Q: What are the two sequences?

A: The target is a DUF22 domain-containing protein from Methanohalophilus portucalensis: MPSEIINVVSRKKGEIVSNKIEATPYEFTIGTQARWEMITSDADLEIRAGEYKKIPIREIVLEADSLAIPCAFIYHAMTSVINVSSTNGACLVDKERIIRYAYIFGQATGDIKEGDLLGVLNIFPIAFTREANIPMKIS

The starting design is a 73-residue minibinder: GRRRRNKLFDYFLEVHKENLKYFIEQAKKGDEAAKTFLKIKVFLGYTELSLVAEQDPEYKKLFNEVLEIVRSQ

In silico complex, binder last:
């Protein structure tokens, strides 16, 4: 399994600290049904407290029949991921999606660097338990 | 189902707790961006954060402080 080097920019006793870690997708898997993907900055960007921005991230491939929701933890000292986006907007959940951007909020002013861990994406499998009704022709 | 913890989960839980302590203190001092941020975290993450709080007593105390701050807004 390929590994990634990421920067974890956090706080310790109020001070911003940065640590490089090497992580693999296996280490992001928790349980039998869901998995994690790292949301890692692919750009340098200044963020200010109270600001919302869109930032390029390292590509995440969402398999067909999956739903992705950002994890709620605070992973970065200055910013948090509100959501992620694909290149084509909304699409059917039974299709593969390529995620390339994150929408972020600045909880504090600072610089985001390429390689910074911004968040973690929870990826859940989905299954349909009902068929949709076919529209009935009237007349 | 019973949740298994791995070392990466424990690492990020500690990162989360340290960040949260900072923003709790900023909100108590009246920082409006910190108050807004904590509201956003509760609004978007309540279910996930509350489940984790049942597994870590230190975090549960912090989470309850966040809920009080948000409810008082």
């Amino acid at each position: 399994m390929p590994s990634e080097i990421i920067n974890v920019v956090s706080r310790k006793k109020g001070e911003i600290v940065s640590n490089k870690i090497e992580a693999t997708p296996y280490e992001f898997t928790i349980g039998t049904q869901a998995r994690w993907e790292m949301i890692t900055s692919d750009a340098d960007l200044e963020i200010r407290a109270g600001e919302y921005k869109k930032i390029p991230i390292r590509e995440i491939v969402l398999e067909a029949d999956s739903l992705a929701i950002p994890c709620a933890f605070i992973y970065h000292a200055m910013t948090s991921v509100i959501n992620v986006s694909s290149t084509n907007g909304a699409c059917l959940v039974d299709k593969e999606r390529i995620i390339r951007y994150a929408y972020i909020f600045g909880q504090a002013t600072g610089d985001i660097k390429e390689g910074d861990l911004l968040g973690v994406l929870n990826i859940f499998p989905i299954a349909f338990t009902r068929e949709a009704n076919i529209p009935m022709k009237i007349s | 189902g019973r949740r298994r913890r791995n070392k990466l989960f424990d690492y990020f839980l500690e990162v989360h707790k340290e960040n949260l302590k900072y923003f709790i203190e900023q909100a108590k001092k009246g920082d409006e961006a910190a108050k807004t941020f904590l509201k956003i975290k509760v609004f978007l993450g309540y279910t996930e954060l509350s489940l984790v709080a049942e597994q870590d007593p230190e975090y549960k105390k912090l989470f309850n402080e966040v809920l009080e701050i948000v409810r008082s807004q």

Q: Where does the binder sit?

A: Its first two helices meet a target loop running through A72, F73, I74 and Y75, along with nearby strand residues such as V8, I82 and F105. Every structure and outcome here, however plausible, is computed rather than measured.

Q: Take the binder mutant F12L+F37A+L49W. F12, in helix 1, rests on target Y75 and L117. In helix 2, F37 meets target I74, F105 and Q107, and L49 meets target A72 and F73. Does it gain or lose predicted affinity?

A: It loses heavily, and no reliable bound structure emerges. Shrinking two aromatics while enlarging a leucine may spoil the fit in several places.

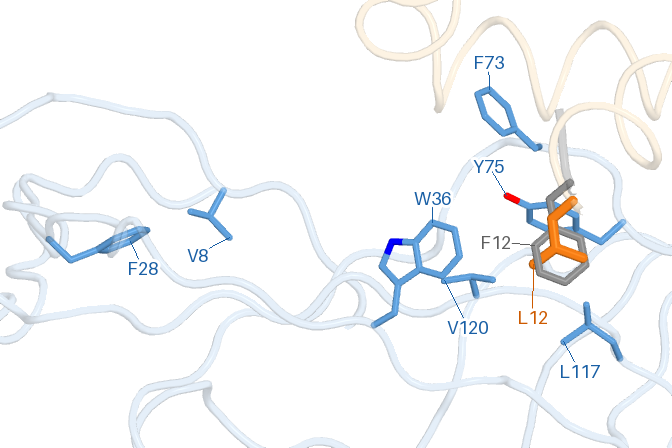
F12L near target F73, Y75 and L117, with the old side chain gray, the new one orange and target residues blue, as in the other close-ups. These views use one predicted model apiece and draw its polar contacts as dashes; the text counts only contacts that most of the models share.

Q: In helix 1, N19 touches target I74 and hydrogen-bonds to its backbone, while the binder's loop residue Q73 has no lasting contact. Is predicted binding enhanced by N19F+Q73M?

A: No, it is greatly diminished, with no dependable pose. Phenylalanine gives up asparagine's side-chain hydrogen bonding, but the contacts do not establish the cause.

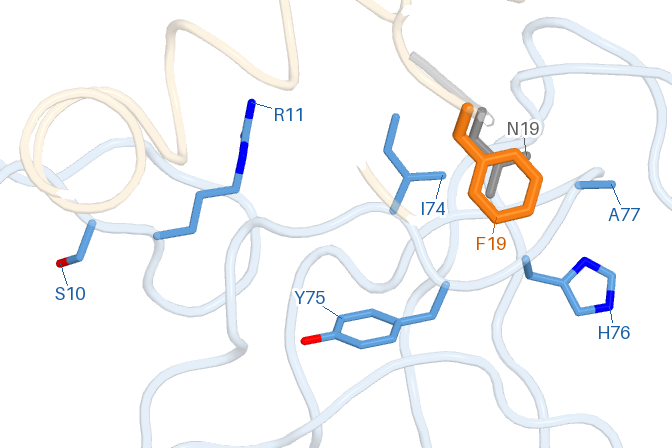
N19F beside target I74, Y75, H76 and A77.

Q: N19F+L44K pairs that substitution with one in helix 2, where L44 lies against target I82. Would it be expected to mature affinity?

A: No, predicted affinity erodes sharply, and the binder cannot be placed with confidence. A charge beside the hydrophobic I82 could be costly, though the two substitutions cannot be separated.

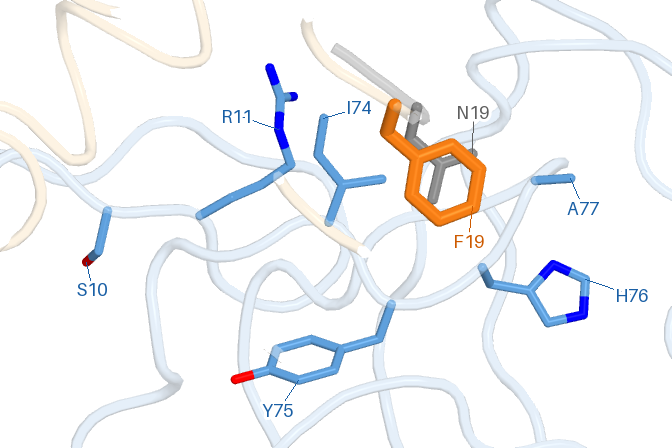
N19F with target S10, R11, I74 and H76.

Q: F12E+E48F changes F12, on target Y75 and L117, and helix 2's E48, which touches target C71 and hydrogen-bonds to the A72 backbone. Is it a predicted upgrade?

A: No, a large downgrade, without a credible complex. It plausibly mismatches both spots, putting charge on a hydrophobic patch and a nonpolar ring where a hydrogen bond is needed.

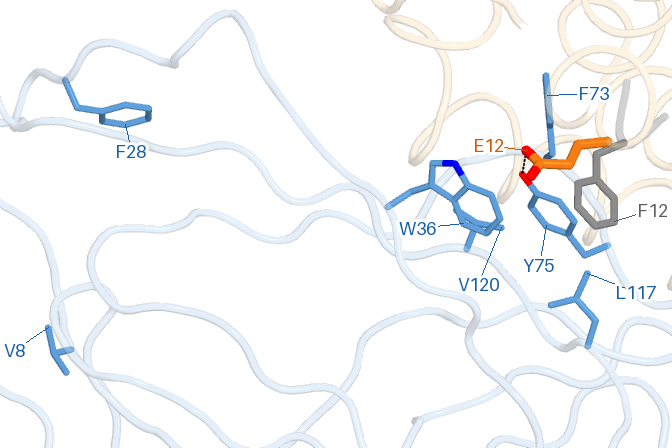
F12E among target V8, F73, Y75 and L117.

Q: In helix 1, L20 touches target I74, and Y22 lies along target R11 and G14. How does L20Q+Y22T affect the modelled bound state?

A: It is strongly destabilised, leaving the pose uncertain. Glutamine is more polar than leucine and threonine much shorter than tyrosine, so packing may suffer at either position.

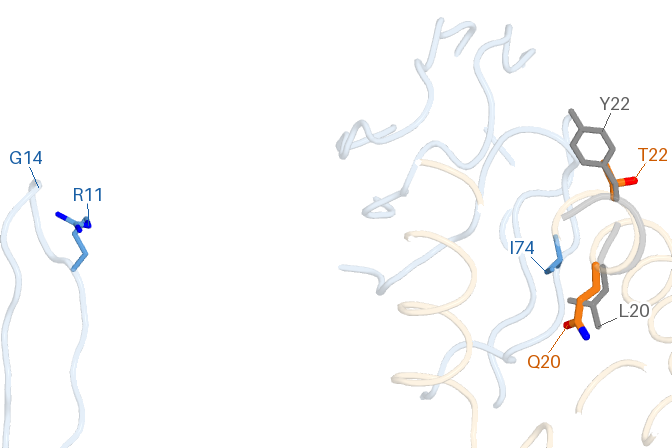
L20Q and Y22T with target R11, G14 and I74.

Q: F12Y+L44K adds a hydroxyl to the ring on target Y75 and L117, and replaces the leucine on target I82. Is it predicted to bind more strongly than the incumbent, the best design so far?

A: No, far more weakly, with no trustworthy pose. L44K also appears in an earlier losing mutant, so the hydroxyl need not be responsible.

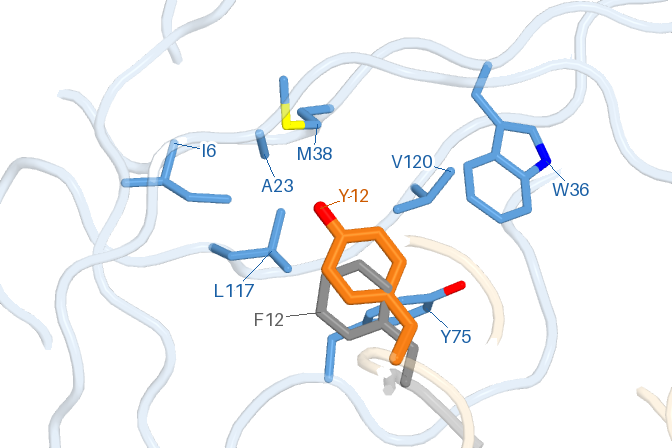
F12Y near target W36, Y75, L117 and V120.

Q: V15, in helix 1, contacts target V8 and Y75, and L44 contacts target I82. Does V15F+L44W gain or lose predicted affinity?

A: It loses a great deal and finds no convincing placement. Both side chains stay hydrophobic but grow, so crowding is a possible cause.

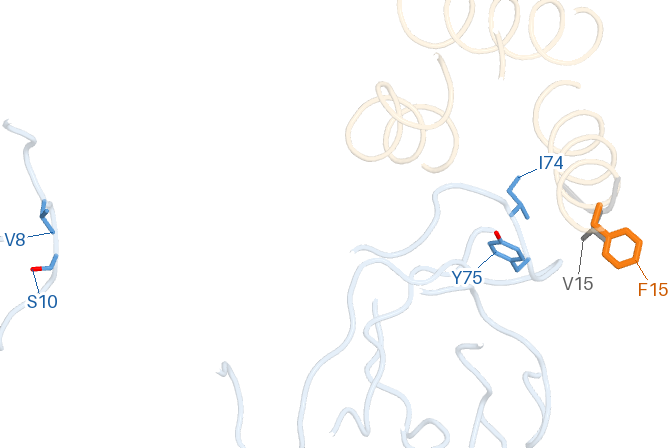
V15F beside target V8, S10, I74 and Y75.

Q: N19F+F37L alters the asparagine bonded to target I74 and the ring on target I74, F105 and Q107. Is predicted binding enhanced?

A: Yes, enhanced, and this becomes the incumbent. F19 loses the hydrogen bond but spreads across target I74, Y75, H76 and A77. L37 keeps target F105 and Q107 while releasing I74. Binder A33 gains target Q107, while binder Y11, L20 and Y22 lose target V8, I74 and R11 respectively. Since N19F fares badly with other partners, the smaller L37 may make room for its ring near target I74, though neither substitution is tested alone.

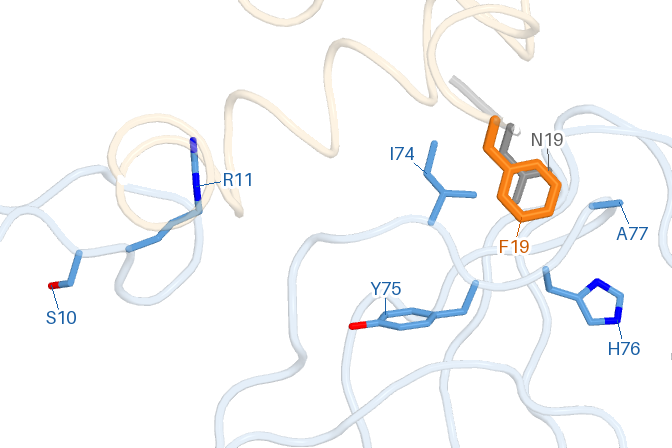
N19F alongside target I74, Y75, H76 and A77.

Q: On that incumbent, consider N6S+L8I+H16N. Loop residue N6 has no regular partner. In helix 1, L8 touches target W36, and H16 meets target F73 and I74, hydrogen-bonding to the latter's backbone. Would this be expected to mature affinity?

A: Yes, predicted affinity matures, and all three substitutions join the incumbent. S6 remains free, I8 meets target A23, and N16 preserves histidine's contacts and hydrogen bond. The pose shifts: binder F9 and F12 leave target W36, and F12 trades target V120 for V8. Binder F19 reaches target S10, and binder E18 bonds to the target K13 backbone. The compact asparagine may permit this reseating, but the credit belongs to the set.

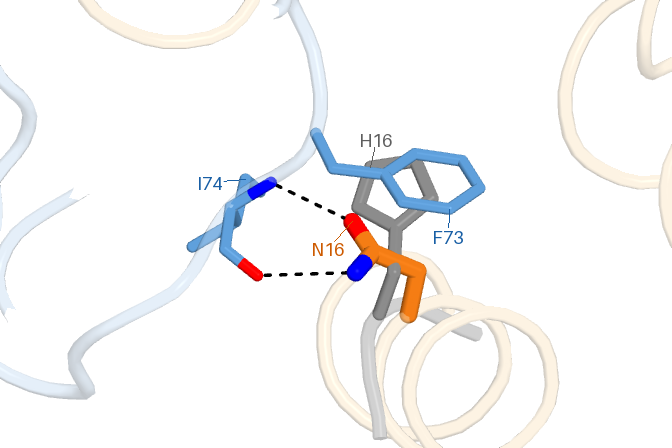
H16N with target F73 and I74, the old binder laid onto the new pose.

Q: Loop residue R3 hydrogen-bonds to the target G31 backbone, and A33, in helix 2, touches target A49 and Q107. Is R3H+A33P a predicted upgrade?

A: No, more of a sidegrade, so the incumbent stays. H3 only grazes target Y26, and P33 meets target A49 and G50. Binder E48 exchanges target C71 for a hydrogen bond to target N122. The gains and losses may simply cancel.

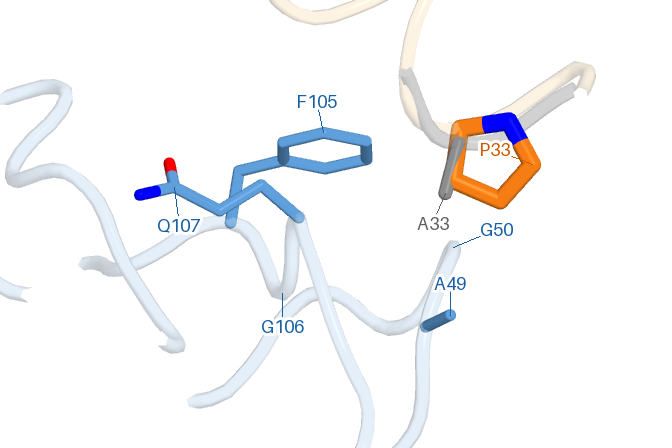
A33P near target A49, G50 and Q107.

Q: F9, in helix 1, rests on target F73. In helix 2, A34 has no consistent contact, and E48 touches target C71 and bonds to the A72 backbone. What does F9Y+A34V+E48K do to the modelled bound state?

A: It is severely destabilised, with no reliable pose. Lysine cannot accept a hydrogen bond as glutamate does, a limitation shared by the earlier E48F, although the other substitutions may contribute.

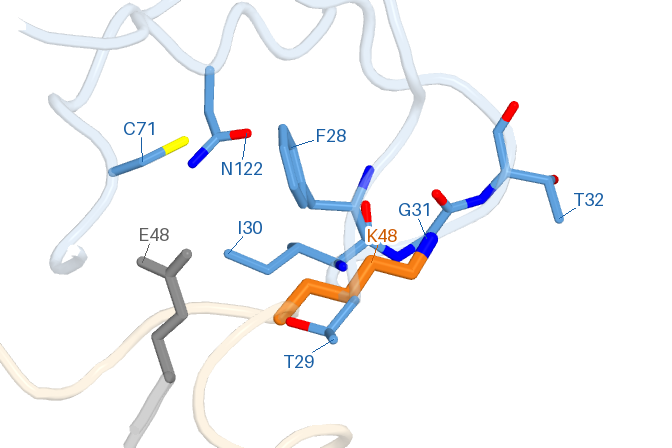
E48K near target T29, C71 and N122, laid onto the incumbent's pose.

Q: F19 now covers target S10, R11, I74, H76 and A77, while helix 2's L51 has no stable contact. Is F19E+L51A predicted to bind more strongly than the incumbent?

A: No, about equally, and it is not kept. E19 forms a salt bridge with target R11, bonds to its backbone, and still touches target I74 and A77. A51 stays clear. Binder F23 gains target R11 and binder E48 bonds to target N122, but binder Y22 loses target G14. Charge pairing appears to compensate for the lost aromatic packing.

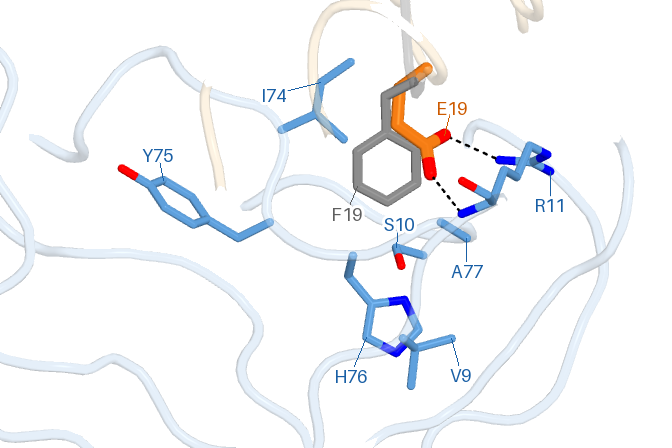
F19E with target R11, I74, H76 and A77.

Q: F9 sits on target F73, while V15 and L44 now only brush target S10 and I82 respectively. Does F9Q+V15P+L44M gain or lose predicted affinity?

A: It loses substantially. Q9 hydrogen-bonds to target Y75, P15 has no lasting contact, and M44 settles on target I82. The pose moves, bringing binder I8 to target L117 and binder K41 to target S80, but parting binder F12, E18 and F19 from target V8, K13 and S10. Proline may distort helix 1, and glutamine probably replaces the aromatic contact poorly.

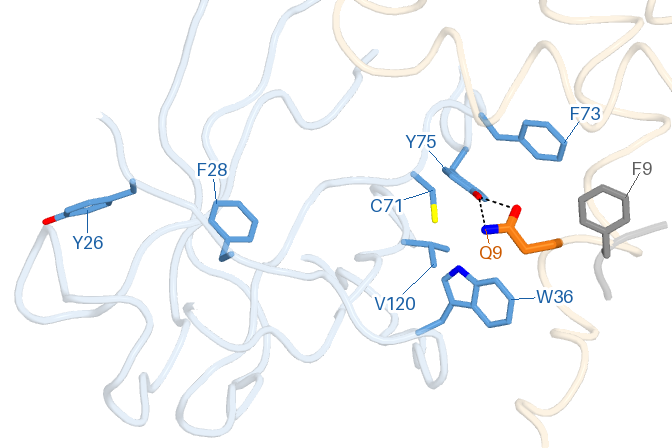
F9Q near target W36, F73 and Y75.

Q: In helix 1, Y11 touches target I21, N16 meets target F73 and bonds to the I74 backbone, and F23 touches target Q107. Is predicted binding enhanced by Y11F+N16F+F23L?

A: No, it is much diminished. F11 disengages, L23 keeps target Q107, and F16 touches target F73 and I74 without the hydrogen bond. Binder L37 gains target F105, but binder F12, Y22 and I40 lose target F73, G14 and F105 respectively. Histidine and asparagine both supply the missing bond, making its loss a plausible contributor.

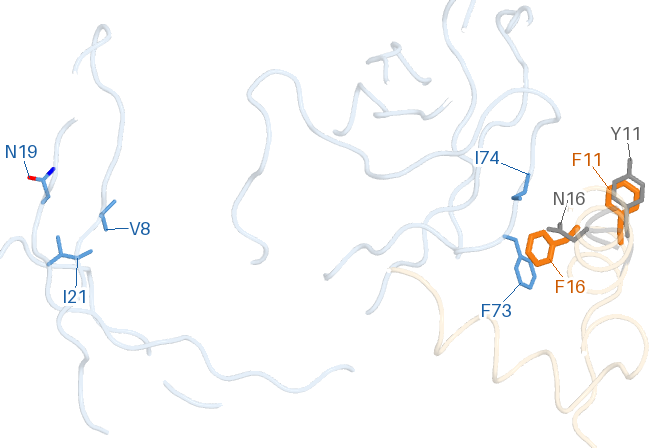
Y11F and N16F with target I21, F73 and I74.

Q: I8 meets target A23, and F12 nestles among target V8, I21, F73, Y75 and L117. Y22 touches target G14 and hydrogen-bonds to R11. Would I8V+F12W+Y22H be expected to mature affinity?

A: No, predicted affinity erodes. V8 in the binder just skims target Y26, W12 loses target I21, and H22 keeps the bond to target R11 but loses G14. Binder K41 also stops packing against target A72. Thinner packing is a likely explanation, with no single substitution isolated.

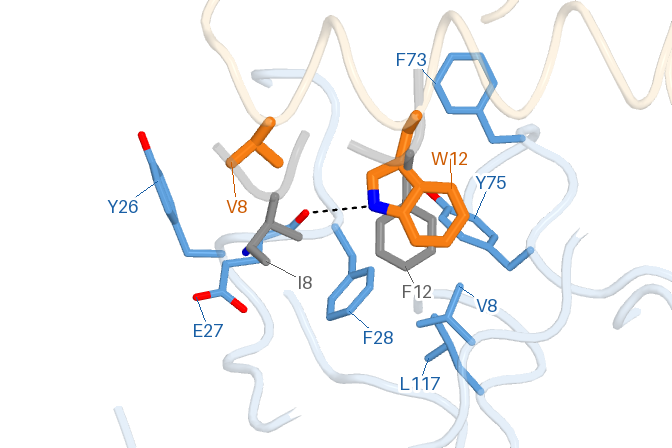
I8V and F12W near target Y26, F73, Y75 and L117.

Q: Loop residue R5 has no fixed partner, and helix 1's L13 touches target F73. K41, in helix 2, hydrogen-bonds to the backbone of target A72 and F73. Is R5H+L13A+K41R a predicted upgrade?

A: No, a steep downgrade, with no dependable complex. Arginine keeps the charge, but its broader tip may not fit lysine's backbone site. Alanine also offers less cover to target F73.

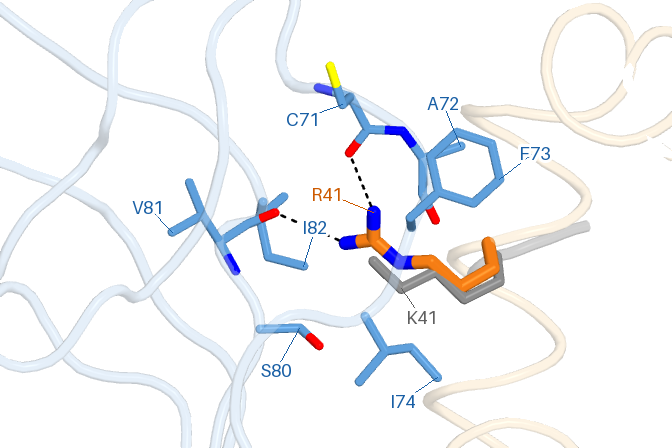
K41R beside target A72, F73, S80 and I82.

Q: S6, in a loop, has no persistent contact, and V52, in helix 2, rests on target F73. How does S6R+V52E affect the modelled bound state?

A: It is greatly destabilised. Neither new residue holds a contact, the pose shifts, and binder F9 and I40 lose target F73 and I82 respectively. Glutamate probably disrupts the hydrophobic cluster around target F73.

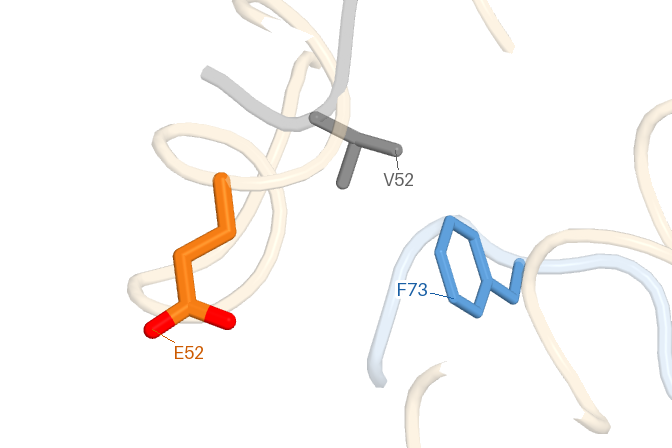
V52E beside target F73.

Q: Which design comes out best?

A: The one carrying N6S+L8I+H16N+N19F+F37L, predicted to bind far better than the start, with a confidently modelled interface: GRRRRSKIFDYFLEVNKEFLKYFIEQAKKGDEAAKTLLKIKVFLGYTELSLVAEQDPEYKKLFNEVLEIVRSQ

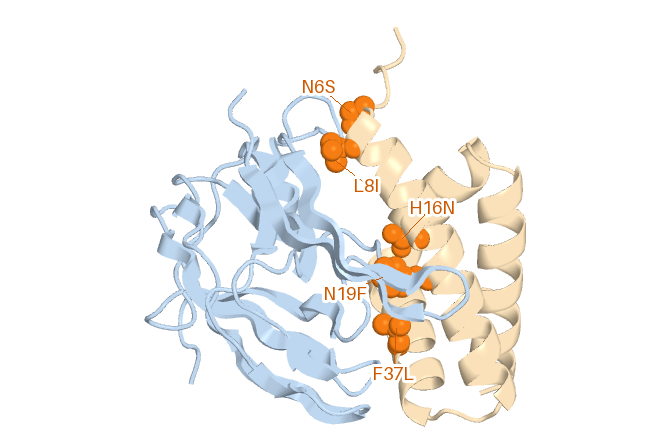
The final complex, with the target pale blue, the binder pale orange and side chains that differ from the start as orange spheres.

Q: What does this target want from a binder?

A: The predictions favor a hydrophobic enclosure for target F73, built from binder F9, F12, L13, L49, V52 and Y59. F12 also reaches target V8, I21, Y75 and L117, and every mutant replacing it does worse, though always alongside other substitutions. They also favor hydrogen bonds to the backbone of target A72 to I74, supplied by binder N16, K41 and E48.

With leucine at binder position 37, position 19 accepts either a phenylalanine over target I74 to A77 or a glutamate paired with target R11. Binder Y22 lies along target R11 and G14, and binder I40 covers target I82 and F105.

The predictions argue against charge at binder positions 12, 44 and 52, proline in the middle of helix 1, and side chains that cannot preserve the backbone hydrogen bonds. Because substitutions come in groups, each preference remains an inference.